The target, a PqqD family protein from Bdellovibrionota (possibly a single domain of it): MKLNANIAFNKVNDDEIKVLKLDDDNNVYTLEKYVAHVFEMVSNGDEVPAIKKKISEQLKSKSEKEIDAFLSSTMDEFQKLGFFE

The starting binder, an antibody Fv: VH: QVQLVQSGAEVKETGESLNISCKVSGNSFEYSIDSWVRQMPGNGLEWMGRIKSDDGDTNYRPSFQGHVTISADKSTSTAYLQWRSLKASDTAMYYCARLNREKSGGIYKPISPMIWGQGTMVTVSS VL: EIVMTQSPLTLPVTPGAPASISCRSSQSLLNSNVKSFLDWYLQKPGQSPQLLIYLVSNRASGVPDRFSGSGSGTDFTLKISRVEAEDVGVYYCMQNLETLDFGQGTRLEIK

Computed backbone of the complex, before any changes:
Amino acid sequence: MKLNANIAFNKVNDDEIKVLKLDDDNNVYTLEKYVAHVFEMVSNGDEVPAIKKKISEQLKSKSEKEIDAFLSSTMDEFQKLGFFE
Amino acid sequence: QVQLVQSGAEVKETGESLNISCKVSGNSFEYSIDSWVRQMPGNGLEWMGRIKSDDGDTNYRPSFQGHVTISADKSTSTAYLQWRSLKASDTAMYYCARLNREKSGGIYKPISPMIWGQGTMVTVSS
Amino acid sequence: EIVMTQSPLTLPVTPGAPASISCRSSQSLLNSNVKSFLDWYLQKPGQSPQLLIYLVSNRASGVPDRFSGSGSGTDFTLKISRVEAEDVGVYYCMQNLETLDFGQGTRLEIK
């Protein structure tokens, strides 16, 4: 997936990314923890199996079903906000 | 209309403990970030640290780490700044500043610009 | 921590004259293309800080258009096209990319 041209972002630290839509100057979106990690991997072009592997290693107490649900809802929210094409 | 109301001025001696507060009036927001800012007499603004209300996560400027404690009570929408042992150099005006946020799908967005309290003057004599 | 350096630290201005305040950050505040997480605050005598400019150049609600902000990367400027008596106070640049870091302040004085 590819970042939309109107999306700018900056990595604040390992667990925080700020995202700005260029046509929406008053809205700075903050992604924290695992949501930030997913965003970074998607923006780097990583595929879902690789993303799932990385997130599973970080969320060891979560079942595969819970991780699949987290990734699906996170990707859906990114699409709703127009972060990716 | 959201306002931040800080506790009253304090006159203390070195070595004493102190807890000052910052309470929101009006609507409470679950995902706020509360910062404390010091202004020493005749000097500029200096960020001390912040707490995230939803998970209690704190981050301190290194020079304040271990000297102060920042905490919050979600049920009363109140943030606190605490000293275990005051120093004369703690004489300053202290502001709280709150960024109210909403959360959707694990993503946060500010609801409004940062809101500032009226300040709490702390005087520490040796 | 990002160090914010303002100049001048004291700025005496004749009423009606323009004023310019410079702010430099120790690290780039530019995210990947257009906007930087750089705000300007005014603290009037005896008051809490108030927001003037956010994201380099956007005026906060109720701020007159004689105030303008510009800059990118590490160098930022606040300009007042015509200083009025009510503009007296201390001006701070602040980065809010990571934590909050203020400049030392610029005290604007009439005279």

The site covered a set of β-strands, their loops and a helical patch. The strands offered hydrophobic residues (L20, V28, Y29, L31) among charged ones (E16, K18, E32), and the helices included V35, E77, F78 and L81. At the start, CDR-H3 lay along Y29 to E32 and reached the helical patch, CDR-H2 formed salt bridges with E16, E32 and K33, and the light chain sat around N10, K18 and L20.

Numbering is sequential along each chain, not by an antibody scheme. Binder residues are marked heavy-chain or light-chain, and all others belong to the target. Every structure and outcome here was computed, and none was tested by experiment. Each step made one substitution in the parent, the best design up to that point.

The first step was light-chain N31→H in CDR-L1, where the asparagine had rested against target N10. The variant ranked about level with the parent and was not kept. Histidine touched A8, F9, N10 and L20 and hydrogen-bonded to the backbone of N10 and K18. The contacts did not explain why this wider footprint brought no gain.

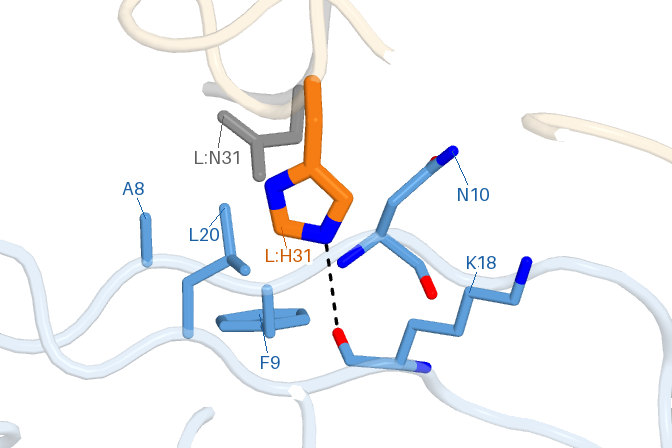
Light-chain N31→H, with the old side chain in gray, the new one in orange, and target A8, F9, N10, K18 and L20 in blue. These views use one predicted model apiece and draw its polar contacts as dashes; the discussion ignores those that don't recur across predictions.

Heavy-chain Y108→R replaced a CDR-H3 tyrosine that lay against T30 and E32 and paired its backbone with that of T30. The result was a large predicted loss. The complex could not be modelled with confidence, so no new contacts could be assigned. A positive charge might seem to suit E32, but the flat ring probably supplied a fit that flexible arginine could not.

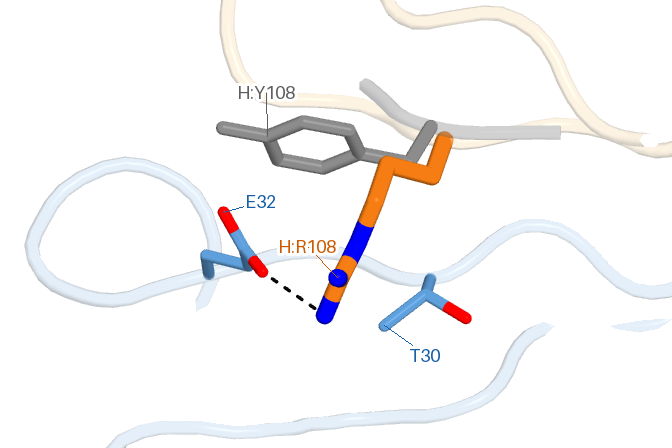
Heavy-chain Y108→R with target T30 and E32.

Heavy-chain P110→F changed a CDR-H3 proline that only grazed V28. This design ranked better and became the parent. Phenylalanine packed against K18, V28, Y29 and T30 and made a backbone-to-backbone hydrogen bond with V28. Elsewhere, light-chain L55 reached L20, while heavy-chain D55 lost its salt bridge to K33. Proline has no amide hydrogen to donate, so removing it may have let the loop pair with the target strand.

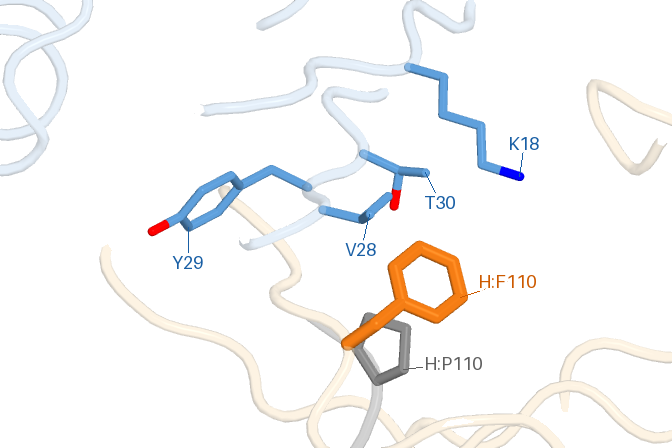
Heavy-chain P110→F with target K18, V28, Y29 and T30.

In CDR-H2, heavy-chain K52→E reversed the charge of a lysine that formed salt bridges with E16 and E32. The variant was predicted to bind much more weakly. The new glutamate sat close to E32, so attraction to this acidic patch had probably turned into repulsion.

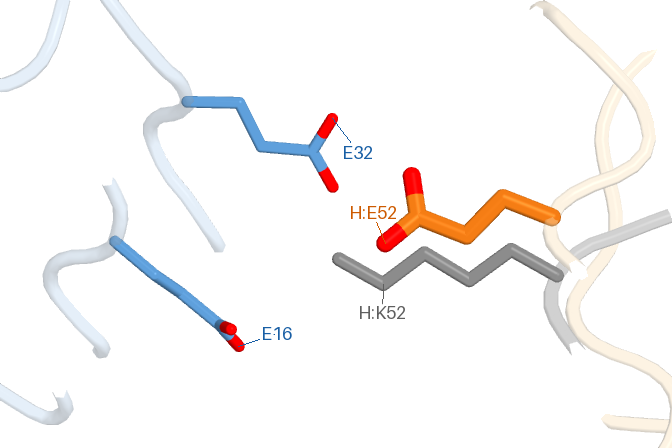
Heavy-chain K52→E beside target E16 and E32.

Light-chain L97→S altered a CDR-L3 leucine that contacted N10, V12 and K18, with a backbone hydrogen bond to K18. It ranked worse than the parent. Serine retained only a glancing contact with K18 and was likely too small and polar to cover the surface that leucine had occupied.

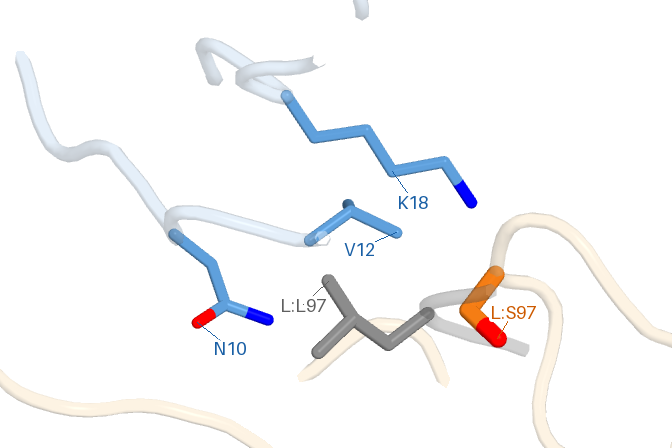
Light-chain L97→S with target N10, V12 and K18.

Heavy-chain F110→N exchanged the ring lying on K18, V28, Y29 and T30 for a small amide. Predicted binding was essentially unchanged, and phenylalanine stayed. Asparagine packed only against V28 but preserved the backbone hydrogen bond to it. This suggested that the earlier gain owed more to backbone pairing than to the aromatic ring.

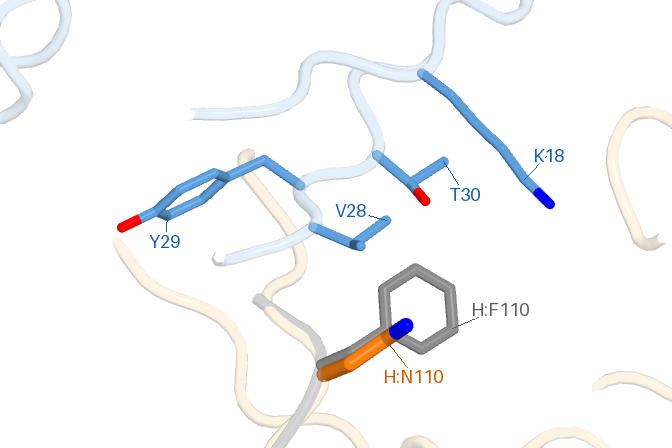
Heavy-chain F110→N with target K18, V28, Y29 and T30.

Light-chain N31→F revisited an asparagine that, in this parent, merely brushed A8, F9 and N10. The substitution was predicted to diminish binding. Phenylalanine spread across those residues and K18, V19 and L20, but light-chain L55, L97 and E98 lost their packing against target L20, N10 and V12, respectively. Making room for the ring may have shifted the light chain at a cost that outweighed the new contacts.

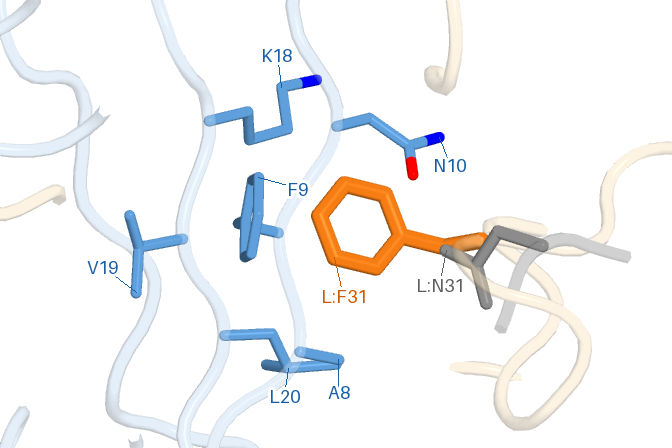
Light-chain N31→F, with the old binder laid onto the new pose, beside target A8 to N10 and K18 to L20.

Heavy-chain G106→K put a side chain on a CDR-H3 glycine that had scarcely reached V35. A predicted gain followed, and the lysine was carried forward. It packed against V35, F70 and E77, hydrogen-bonded to S73, and held E77 through both a salt bridge and a backbone hydrogen bond. Heavy-chain S104 and I107 gave up their own contacts with E77. Lysine probably suited the helical patch because its methylene groups could cover nonpolar surface while its tip met the acid.

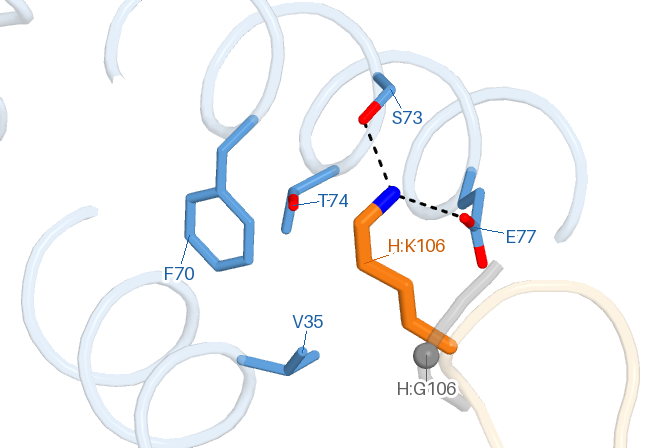
Heavy-chain G106→K among target V35, F70, S73, T74 and E77.

Light-chain N31→Q lengthened the amide side chain that now rested on N10. The ranking hardly moved, and the parent was retained. Glutamine touched F9 as well as N10, and light-chain E98 gained a hydrogen bond to N13. As with histidine, extra contact from this position seemed to be worth little.

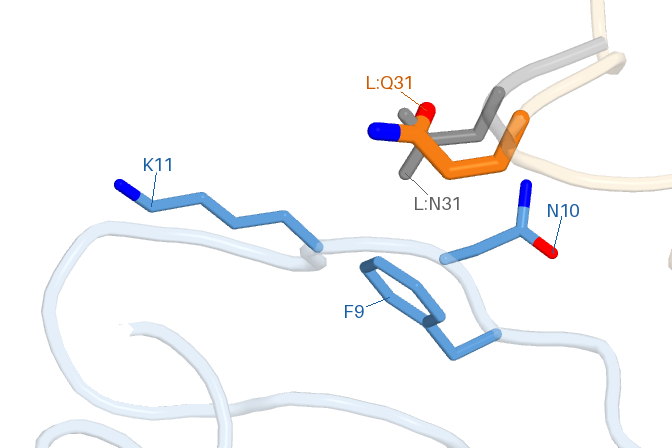
Light-chain N31→Q near target F9, N10 and K11.

Next door, light-chain S32→N replaced a serine in marginal contact with A8 and F9. The variant was neither superior nor inferior by the score and was set aside. Asparagine packed against F9 and hydrogen-bonded to its backbone, while light-chain N33 lost a hydrogen bond to the backbone of I7. The changes may simply have cancelled out.

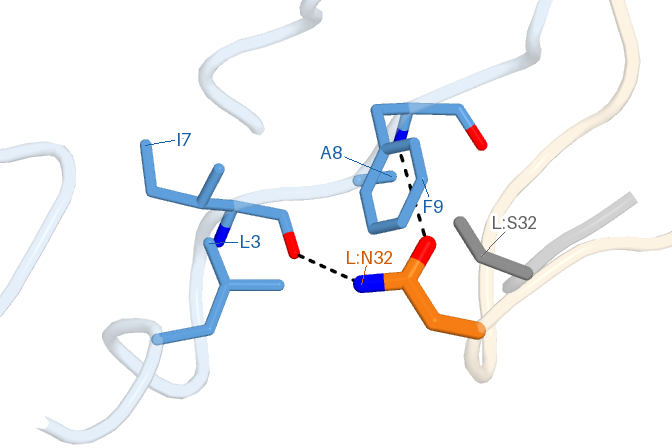
Light-chain S32→N near target L3, I7, A8 and F9.

Heavy-chain F110→L put an aliphatic side chain in place of the ring, which at this point touched K18, V28 and T30. It ranked about the same, so phenylalanine again remained. Leucine, like asparagine, kept the packing and the backbone hydrogen bond with V28. Such different side chains performing alike strengthened the inference that the backbone mattered most here.

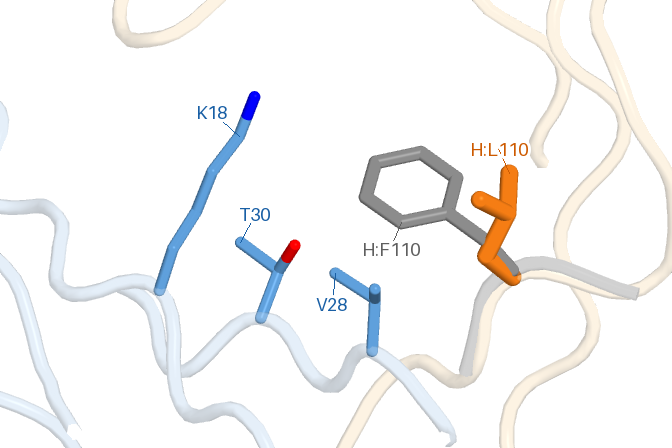
Heavy-chain F110→L with target K18, V28 and T30.

Heavy-chain Y108→Q substituted the tyrosine that leaned on E32 and shared a backbone hydrogen bond with T30. The design ranked far worse. Glutamine held on to the backbone bond but no longer packed against E32, and heavy-chain R101 lost its hydrogen bond to T30 and its salt bridge to E32. Backbone pairing was apparently not enough at this position. The ring probably both covered E32 and helped to position the nearby arginine.

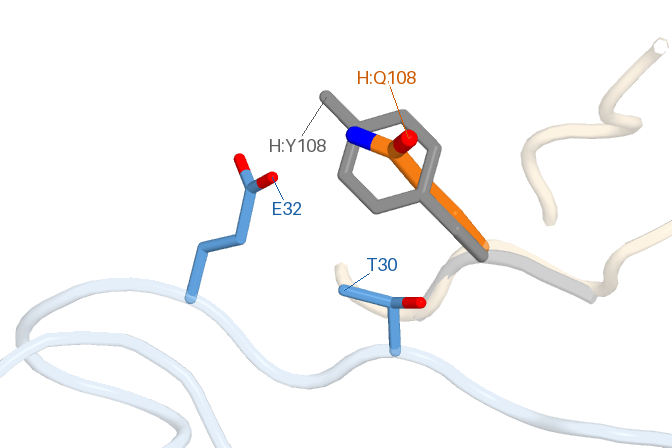
Heavy-chain Y108→Q beside target T30 and E32.

Heavy-chain R101→L changed that CDR-H3 arginine itself, with its bonds to T30 and E32. This was predicted to diminish binding sharply. Leucine found no lasting contact with the target, and heavy-chain D54 ended up near the like-charged E32. A shorter, nonpolar side chain presumably could neither reach the polar partners nor balance the local negative charge.

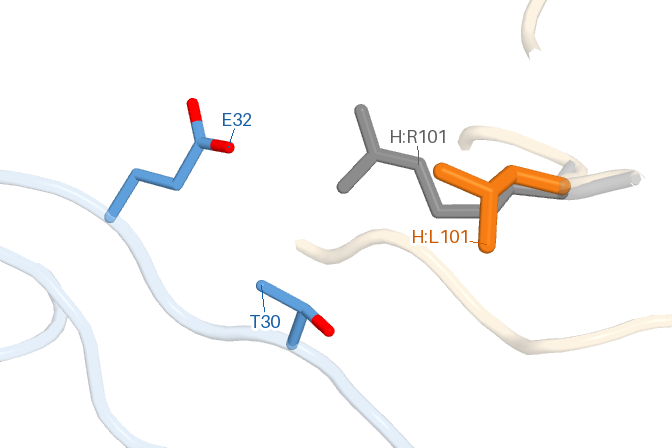
Heavy-chain R101→L with target T30 and E32.

Heavy-chain I107→T altered a CDR-H3 isoleucine nestled among Y29, L31, F78 and L81, where strand met helix. By the score, the variant was far inferior. Threonine still touched L31 and L81 and formed hydrogen bonds with E77, but it lost Y29 and F78. Heavy-chain K106 also lost its contact with F70 and its salt bridge to E77. The new polar bonds were likely poor compensation for an underfilled hydrophobic pocket.

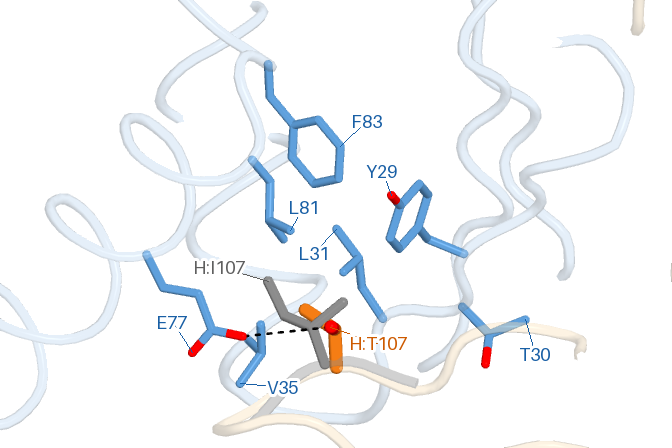
Heavy-chain I107→T among target Y29, L31, V35, E77, L81 and F83.

Light-chain L97→V shortened the leucine that lay against N10 and V12 and made a backbone hydrogen bond to K18. The variant was predicted to bind more tightly and became the parent. Valine itself touched only N10, but CDR-L1 changed its grip. Light-chain L29 gained a backbone hydrogen bond to N10 and light-chain L30 settled onto A8 and F9, while light-chain N33 let go of I7 and A8. The benefit may therefore have been indirect. Given the loss with serine, a smaller residue seemed to help only if it stayed hydrophobic.

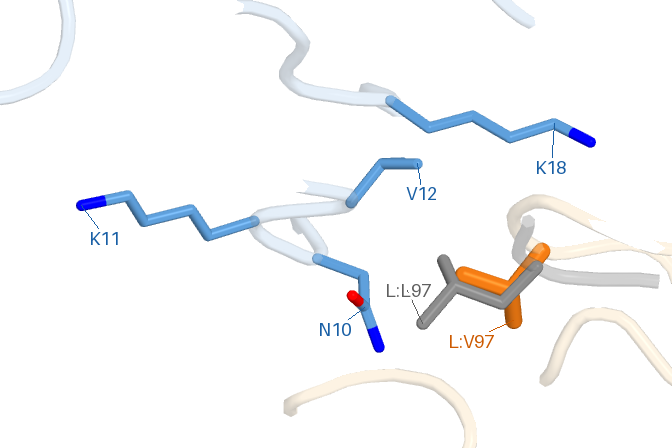
Light-chain L97→V with target N10, K11, V12 and K18.

Light-chain F37→R replaced a CDR-L1 phenylalanine that covered K18, L20 and V28. It ranked far worse than the parent. No reliable binding pose emerged, which left the new contacts unknown. Arginine would plausibly have been a poor match for the hydrophobic L20 and V28 and been repelled by K18.

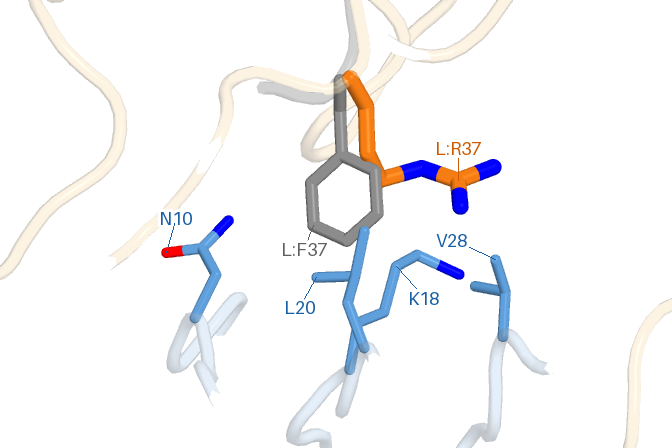
Light-chain F37→R with target N10, K18, L20 and V28.

Heavy-chain R101→K exchanged one basic residue for another at the position bonded to T30 and E32. The outcome was a predicted loss. Lysine made only faint contact with E32 and reproduced neither bond. The drop was milder than with leucine in the previous parent, so charge may have counted for something, but arginine's reach and branched hydrogen-bonding group seemed to matter too.

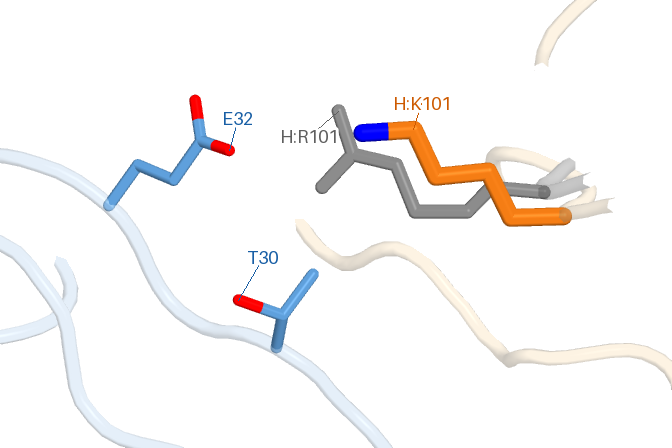
Heavy-chain R101→K beside target T30 and E32.

Light-chain F37→E placed an acid where the ring rested on K18, L20 and V28. Binding was predicted to be much weaker. Glutamate packed against K18 and formed a salt bridge with it, but no longer touched L20 or V28. Light-chain L30 and K35 came away from target L20 as well. With both charges faring badly, hydrophobic cover was probably what this position supplied.

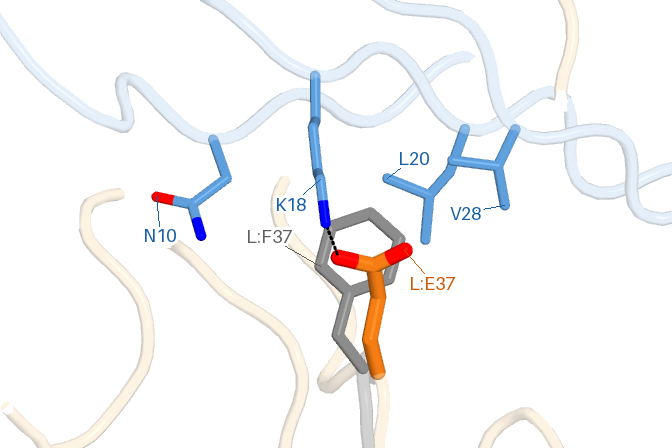
Light-chain F37→E with target N10, K18, L20 and V28.

The best design overall carried heavy-chain P110→F, heavy-chain G106→K and light-chain L97→V. It ranked far better than the start, and its interface was predicted with confidence.

Its sequence: VH: QVQLVQSGAEVKETGESLNISCKVSGNSFEYSIDSWVRQMPGNGLEWMGRIKSDDGDTNYRPSFQGHVTISADKSTSTAYLQWRSLKASDTAMYYCARLNREKSGKIYKFISPMIWGQGTMVTVSS VL: EIVMTQSPLTLPVTPGAPASISCRSSQSLLNSNVKSFLDWYLQKPGQSPQLLIYLVSNRASGVPDRFSGSGSGTDFTLKISRVEAEDVGVYYCMQNVETLDFGQGTRLEIK

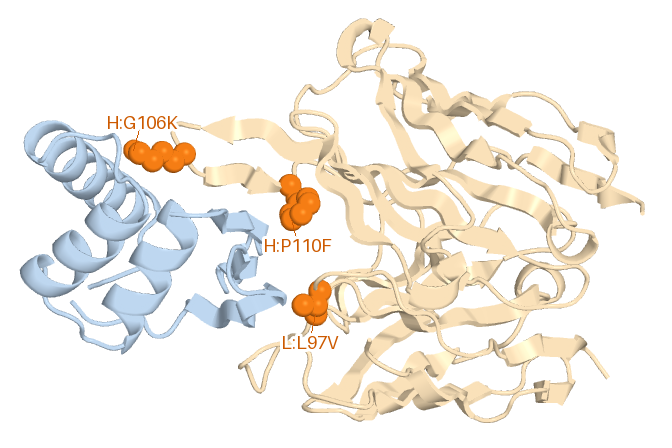
The whole final complex, with the target in pale blue, the binder in pale orange, and the side chains that differ from the start as orange spheres.

Against this target, the predictions favored a CDR-H3 that paired its backbone with the strand at V28 and T30. At heavy-chain position 110, phenylalanine beat proline, and leucine or asparagine served about as well as phenylalanine. Side-chain identity mattered far more at the anchors: hydrophobic heavy-chain I107 between strand and helix, aromatic heavy-chain Y108 over E32, and aromatic light-chain F37 on K18, L20 and V28. The predictions also favored positive charge facing the target's acids, with heavy-chain K52 at E16 and E32, arginine specifically at heavy-chain position 101 for T30 and E32, and heavy-chain K106 at E77. Light-chain position 97 did best with a compact hydrophobic residue.

The predictions disfavored an acid at heavy-chain position 52, serine at light-chain position 97, and polar or charged replacements for the anchors, even those that made a new hydrogen bond or salt bridge. Larger side chains at light-chain positions 31 and 32 added contacts without any predicted benefit, and phenylalanine at light-chain position 31 was best avoided.